# Side-chain swaps in a minibinder against a Streptomyces NTF2 family protein

The starting design is a 70-residue minibinder with three helices, and it has no reliably predicted position on its target, a nuclear transport factor 2 family protein from Streptomyces.

Target sequence: MTVEDFSEVTLRRQRVANDAMYAGDPEPFMAMWSRSEDVSLFGAFGPCKTGWPALSEVFRWVGGRFSNGAMRTEFEVVHAGTELAYTVGYERGELSVDGGPVGPVAIRVTQMYRAEEGQWRLIHRHGDFAPVDESPGR

Starting design: GAFSREEVERVWALARERIEEWGWPLPSAEAREEAVRRAVERARRRGGDVEEAAELAFRILNQARFLGPR

Here is the predicted structure of the unmutated complex.
């Protein structure tokens, strides 16, 4: 019945999981996900999948591509209802992908969480890179 | 158009500076020409200047590092 505090517990765990992912270890991030059939991913690095088996394959694949991450997780919108919560924000900093040179990365991220067994578990992630010409002028 | 030949050359020079600051290998001539062309066209439509076009060109080249063929 009681769910962990979204901002103090879940999002703190999310930052740790993201740091591990960008260091090449997807397991803390994967541990935050619901194992249900209705989970989904629109991945910034390409894959769009539904269902936990497919998502787990993608997360292990994409985590294996990352190294030398100096990334920060930034939450612009944090909302927690009774059964559903979401964040809108950024994951950005510096990252090496596929052993290439380190460079700047800025990913726009929306994540949705569902209350399951006293925890907020991830059920959806949408990440993308902003189109270059979609920003307002100065 | 809105950008002179000299201004287009400056767009690349500024974007190249950013690439070199990060220690990246220089892109192919094809990738360079495409990024600068796209950046100049988009900056022109928004009333942008050489510095804005250079930032756009750098962002195009940076994003290509993470995406597959497309």
């Amino acid at each position: 019945m009681t769910v962990e505090d979204f901002s103090e517990v879940t999002l703190r765990r999310q930052r740790v999981a993201n740091d591990a992912m960008y260091a090449g270890d997807p397991e803390p991030f994967m541990a935050m996900w619901s194992r249900s059939e209705d989970v989904s991913l629109f991945g910034a690095f390409g894959p769009c999948k539904t269902g936990w088996p497919a998502l787990s394959e993608v997360f292990r694949w994409v985590g294996g591509r990352f190294s030398n991450g100096a990334m920060r997780t930034e939450f612009e919108v944090v909302h927690a209802g009774t059964e559903l919560a979401y964040t809108v924000g950024y994951e950005r900093g510096e990252l090496s992908v596929d052993g290439g040179p380190v460079g700047p990365v800025a990913i726009r991220v929306t994540q949705m969480y569902r209350a399951e067994e006293g925890q907020w578990r991830l059920i959806h992630r949408h990440g993308d890179f902003a189109p270059v010409d979609e920003s307002p002028g100065r | 158009g809105a950008f002179s030949r000299e201004e287009v050359e400056r767009v690349w020079a500024l974007a190249r500076e950013r690439i070199e600051e990060w220690g990246w290998p220089l892109p192919s001539a094809e990738a360079r020409e495409e990024a600068v062309r796209r950046a100049v066209e988009r900056a022109r439509r928004r009333g942008g200047d050489v510095e804005e076009a250079a930032e756009l060109a750098f962002r195009i080249l940076n994003q290509a590092r993470f995406l597959g063929p497309r």

All structures and outcomes here are computed predictions, and none has been tested by experiment. Every swap is made in the binder, and each mutant is built from and compared with the incumbent, the best design so far.

## N62→I/L67→I

When introduced into this binder, N62→I/L67→I is predicted to impair binding. Both swaps put a β-branched side chain into helix 3, one replacing a polar amide and the other a leucine. Neither design docks convincingly, so contacts cannot explain the decline.

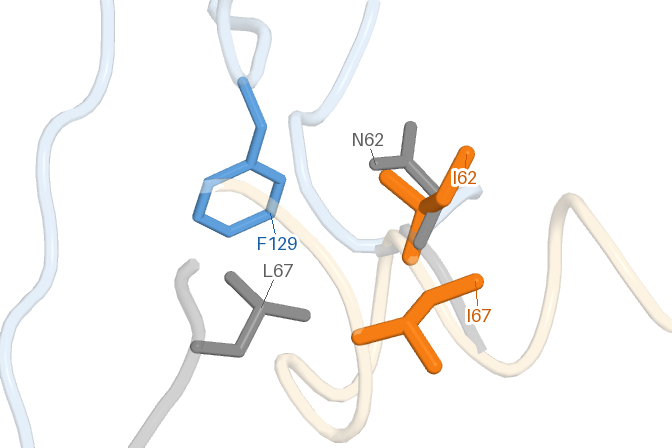
N62→I/L67→I near target F129, with the old binder laid onto the new pose, old side chains in gray, new ones in orange and the target in blue. Only one of the repeated predictions is pictured each time, with dashes for its possible hydrogen bonds; some don't hold up in repeat predictions, and the text doesn't count them.

## L56→M/R59→F

For the L56→M/R59→F mutant, the computed affinity holds about steady. Helix 3 gains a flexible methionine and trades a positive charge for an aromatic ring, but the added hydrophobic surface leaves the placement uncertain. The starting design remains the incumbent.

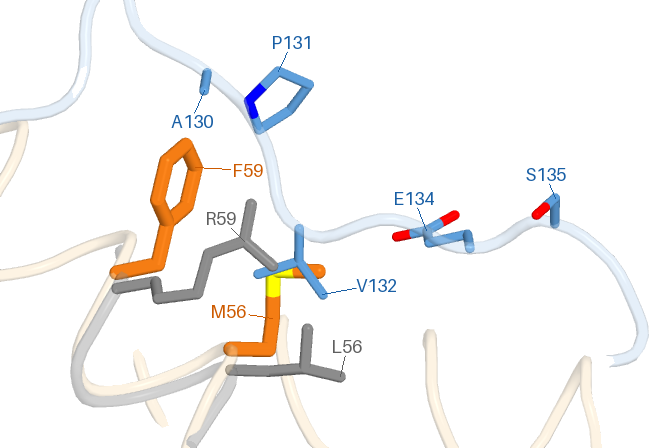
L56→M/R59→F beside target A130, P131, V132, E134 and S135.

## R46→T

The R46→T mutant shows essentially unchanged binding in the prediction. A long, charged side chain in helix 2 becomes short and neutral, with no dependable pose before or after. The swap is not adopted here.

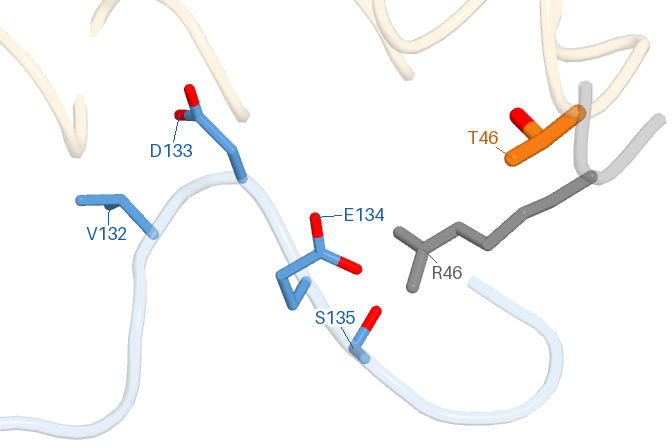
R46→T beside target V132, D133, E134 and S135.

## F58→D/R65→Y

With F58→D/R65→Y, the modelled complex seems more loosely bound. Helix 3 exchanges a phenyl ring for aspartate, a poor helix former, and an arginine for tyrosine. With both poses unresolved, neither swap can be singled out, and the pair is dropped.

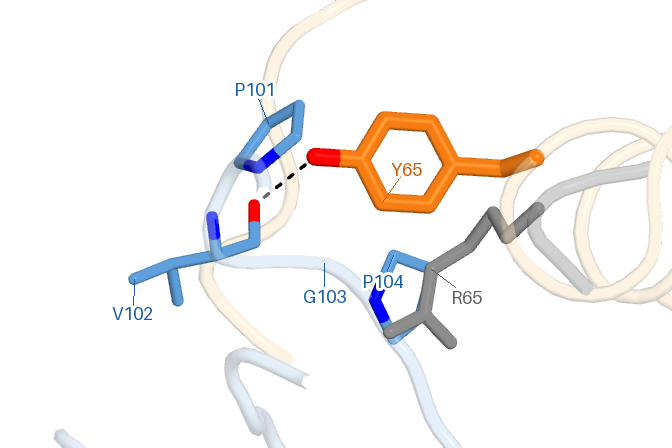
R65→Y near target P101, V102, G103 and P104, with the old binder laid onto the new pose.

## W22→Q/N62→D

Introducing W22→Q/N62→D weakens predicted binding. Helix 1 loses a large aromatic side chain, and helix 3 gains a negative charge. There is still no trustworthy interface from which to read a cause, and the starting design stays.

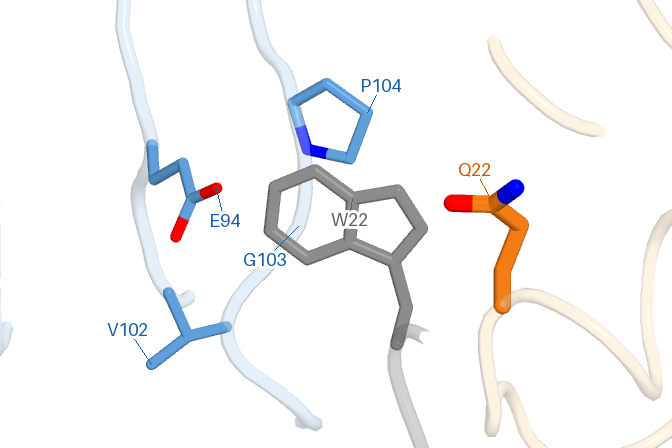
W22→Q beside target E94, V102, G103 and P104.

## R42→H/F66→L

For R42→H/F66→L, the predicted affinity improves greatly, and the binder now takes a definite position against the target's loops. H42 in helix 2 rests against target V132 and E134, while L66 in helix 3 meets target V105 and F129.

Leucine may fit that hydrophobic pair better than a rigid phenyl ring, and compact histidine may settle beside the valine more easily than arginine. The swaps arrive together, so their contributions cannot be separated. Both carry forward in the new incumbent.

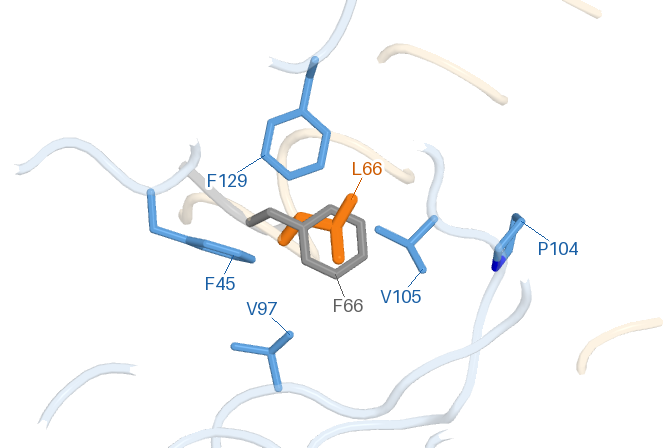
F66→L among target F45, V97, P104, V105 and F129.

## R59→Q

The R59→Q mutant shows sharply reduced binding in the model. In the incumbent, R59 reaches from helix 3 to hydrogen-bond with the backbone of target A130 and P131 while lying against V132. With glutamine, the defined pose is lost. This single swap suggests that a shorter, neutral amide cannot replace arginine's reach and multiple hydrogen-bond donors.

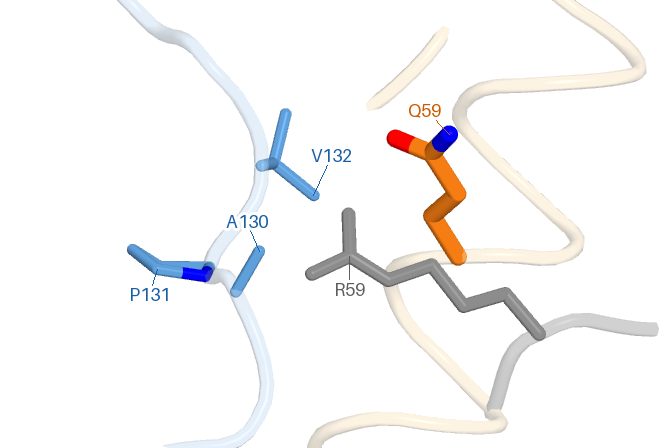
R59→Q beside target A130, P131 and V132.

## W22→V/L66→M

With W22→V/L66→M, the predicted complex seems far looser. The incumbent's W22 spreads over target E94, V102, G103 and P104, a surface that valine is probably too small to cover. Methionine keeps position 66 hydrophobic but may sit less firmly against target V105 and F129. The mutant has no clear placement, and either swap could be responsible.

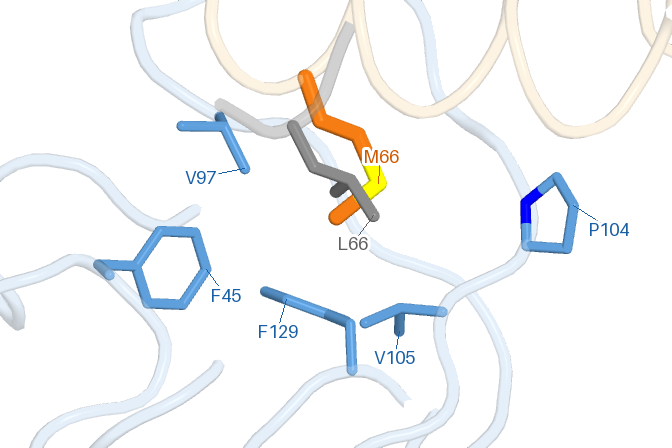
L66→M near target F45, V97, P104, V105 and F129, with the mutant laid onto the earlier design's pose.

## H42→K/Q63→V

In this binder, H42→K/Q63→V is expected to impair binding severely, and the docking becomes uncertain. Lysine replaces the ring lying against target V132 and E134 with a flexible chain, and any attraction to the glutamate seems insufficient to compensate. Binder Q63 only grazes target F129 and A130, but valine there could also strain helix 3.

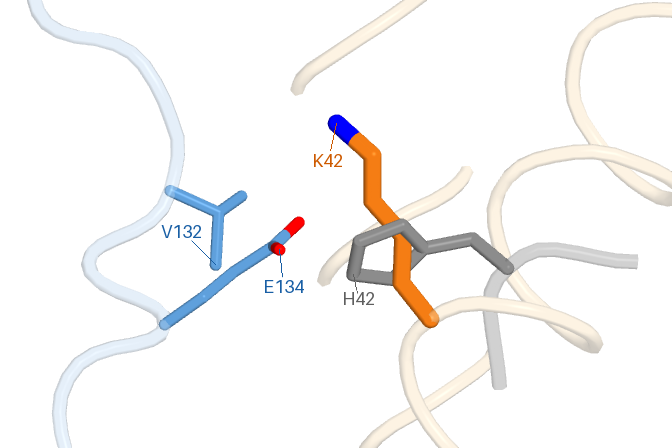
H42→K beside target V132 and E134.

## W22→Y/L66→M

For W22→Y/L66→M, the computed affinity declines steeply, and no reliable pose remains. Tyrosine keeps an aromatic ring where W22 covers target E94 and V102 through P104, yet that does not save the pair. Both tryptophan replacements made on this incumbent include L66→M, so the fault could lie with the methionine, the missing indole or both.

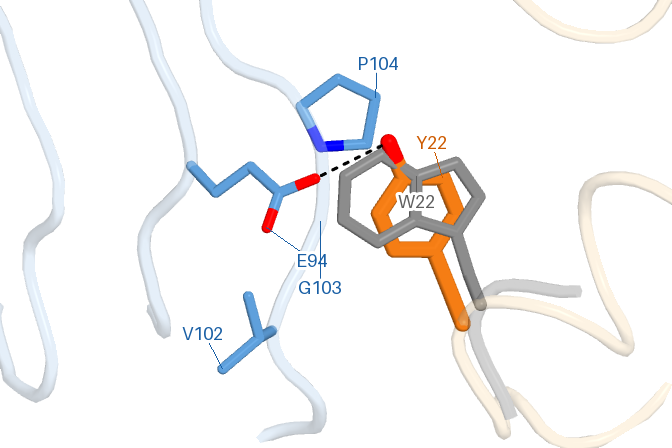
W22→Y beside target E94, V102, G103 and P104.

## R59→V/R65→G

The R59→V/R65→G mutant shows much weaker predicted binding and no longer settles into place. The incumbent's R65 hydrogen-bonds to the backbone of target L95, P101, G103 and P104, much as its R59 does at target A130 and P131. Neither replacement offers a side-chain donor, so helix 3 presumably loses its hold on both loops. Glycine may also loosen the helix itself.

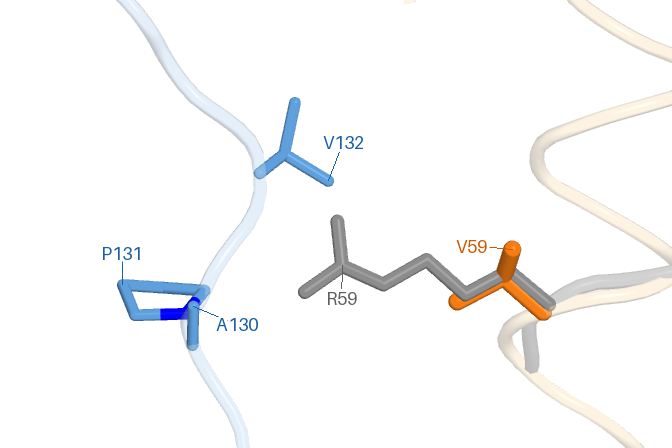
R59→V near target A130, P131 and V132, with the mutant laid onto the earlier design's pose.

## R65→M/L66→I

With R65→M/L66→I, the modelled complex seems much more loosely bound, and its arrangement is unclear. Methionine keeps much of arginine's length but cannot donate its hydrogen bonds to the target backbone. Isoleucine moves the branch point of the side chain facing target V105 and F129, which may spoil that fit. The incumbent keeps R65 and L66.

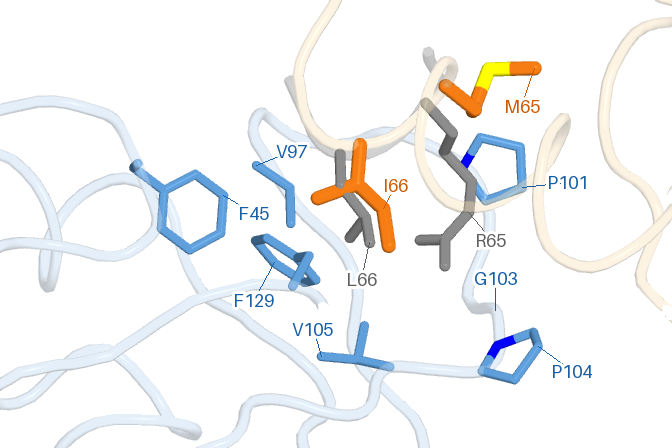
R65→M/L66→I among target F45, V97, P101, G103, P104, V105 and F129.

## A2→P/R46→T

Introducing A2→P/R46→T improves predicted binding. Position 2 lies in a loop and makes no lasting target contact in either form. T46 stays against target E134 but gives up arginine's hydrogen bonds to the backbone of target E134 and S135, so the contacts do not explain the gain.

R46→T alone is neutral in the undocked starting design, which cannot settle which swap matters here. Both carry forward in the new incumbent.

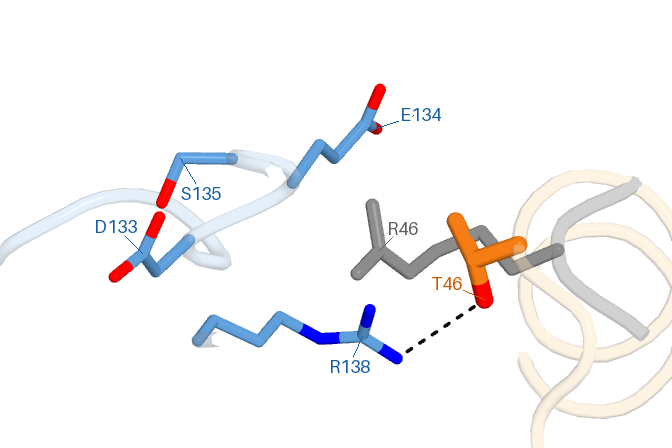
R46→T beside target D133, E134, S135 and R138.

## T46→Q/L67→V

For T46→Q/L67→V, the expected affinity falls sharply. Q46 still leans on target E134, but V67 loses the steady contact that leucine makes with target F45 and F129. Valine seems too short to reach those rings from helix 3, although a cost from glutamine cannot be excluded.

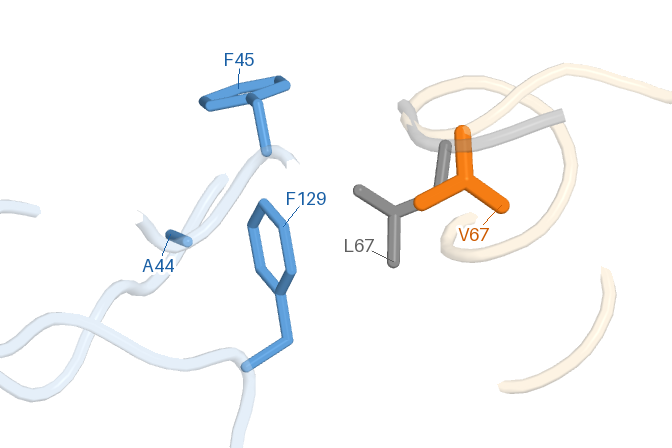
L67→V beside target A44, F45 and F129.

## E21→Q

The E21→Q mutant shows about the same computed binding. Neither side chain at this helix 1 position engages the target consistently, which probably explains why removing the charge matters little. The incumbent keeps E21.

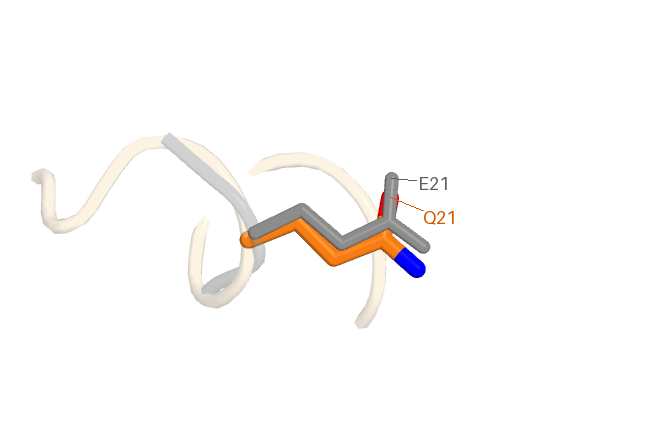
E21→Q, with no target residue close enough to be drawn.

## F58→I/L67→F

With F58→I/L67→F, the complex seems far less tightly bound in the prediction, and its pose becomes unreliable. Isoleucine removes the ring that rests on target P104, and aromatic rings often pair well with proline. At position 67, phenylalanine may be too bulky for the space leucine fills beside target F45 and F129. Either change could account for the loss.

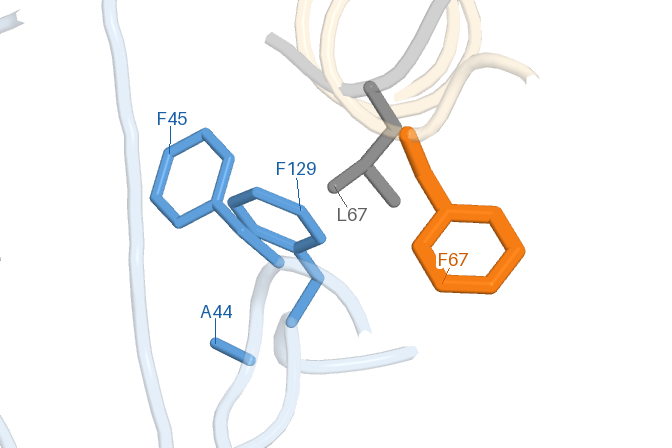
L67→F beside target A44, F45 and F129.

## L56→I

When introduced alone, L56→I is predicted to improve binding. Both isomers touch target V132 from helix 3, and the contact changes appear in helix 2. Binder R45 now lies against target E134 and binder T46 against target R138, while H42 gives up its packing with that glutamate. The new branching may subtly reseat the binder along the target's C-terminal stretch. This mutant becomes the incumbent.

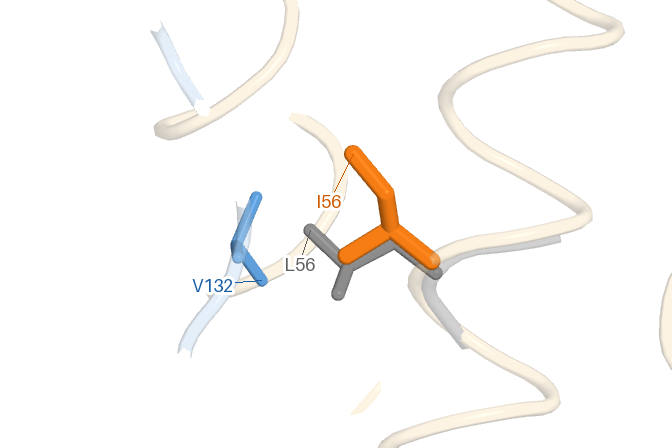
L56→I beside target V132.

## E52→D/L67→I

For E52→D/L67→I, the modelled affinity drops a long way, and the binder loses its defined position. E52 in helix 3 forms a salt bridge with target R138, which the shorter aspartate may struggle to reach. Isoleucine may likewise miss leucine's fit against target F45 and F129. Charge and hydrophobicity are both preserved, which points to geometry.

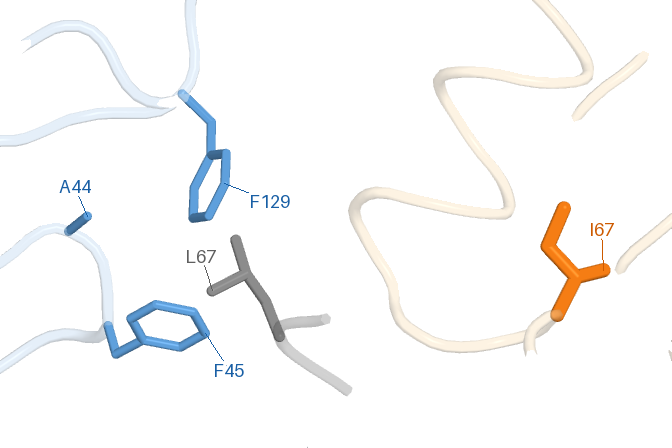
L67→I near target A44, F45 and F129, with the mutant laid onto the earlier design's pose.

## E52→F/L66→A

The E52→F/L66→A mutant shows greatly reduced predicted binding. F52 lies against target V132 and R138 but cannot form the salt bridge. A66 only brushes target F45, R65 and V97, where leucine sits firmly against V105 and F129.

Elsewhere, binder R65 gains packing with target P101, but binder W22, H42 and R45 lose theirs with target V102, V132 and E134, respectively. The disturbance appears to spread across the interface, and the incumbent stands.

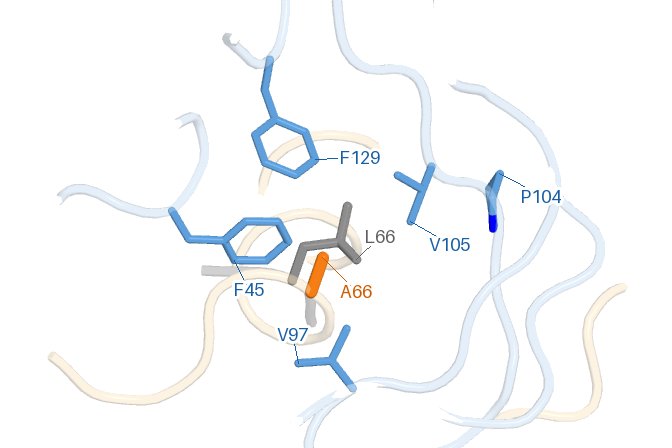
L66→A among target F45, V97, P104, V105 and F129.

## The best design and what the target favors

The overall best is the starting design with A2→P/R42→H/R46→T/L56→I/F66→L. Its predicted binding is far better than at the start, and its interface is modelled with confidence.

Final design: GPFSREEVERVWALARERIEEWGWPLPSAEAREEAVRRAVEHARRTGGDVEEAAEIAFRILNQARLLGPR

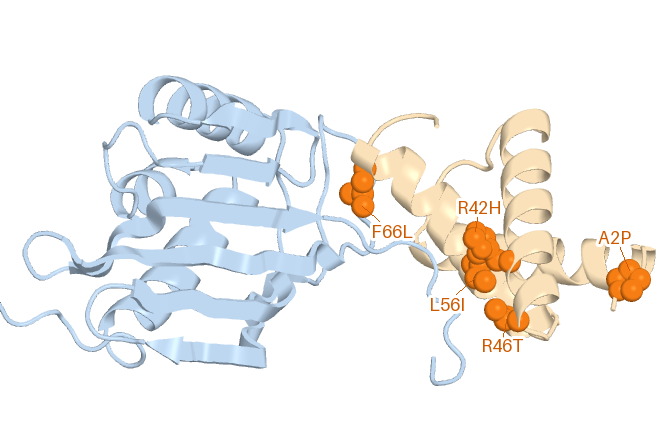
The whole final complex, with the target in pale blue, the binder in pale orange and side chains that differ from the start as orange spheres.

The site consists almost entirely of loops, and the predictions favor long hydrogen-bond donors that can reach their exposed backbone. Binder R59 holds target A130 and P131, while binder R65 holds target L95, P101, G103 and P104. The case for R59 is the more direct, since a single swap isolates it.

Around target P104, the favored design supplies broad aromatic surfaces through W22, F58 and the unvaried loop residue W24, with N62 adding a hydrogen bond to the target backbone. The hydrophobic patch of target F45, V105 and F129 is best served by leucines at binder positions 66 and 67.

Along the target's C-terminal stretch, the predictions favor compact H42 and β-branched I56 against target V132. Complementary charges pair binder R45 with target E134 and binder E52 with target R138, and the small, polar T46 touches both of those target residues.

The predictions argue against removing the arginines at 59 and 65, shrinking the aromatics, shortening or neutralizing E52, or reshaping the leucines at 66 and 67. Most of these warnings rest on paired swaps, so blame at any one position is provisional. Even so, side-chain reach and shape appear to matter here, and chemical similarity alone is a poor guide to a safe swap.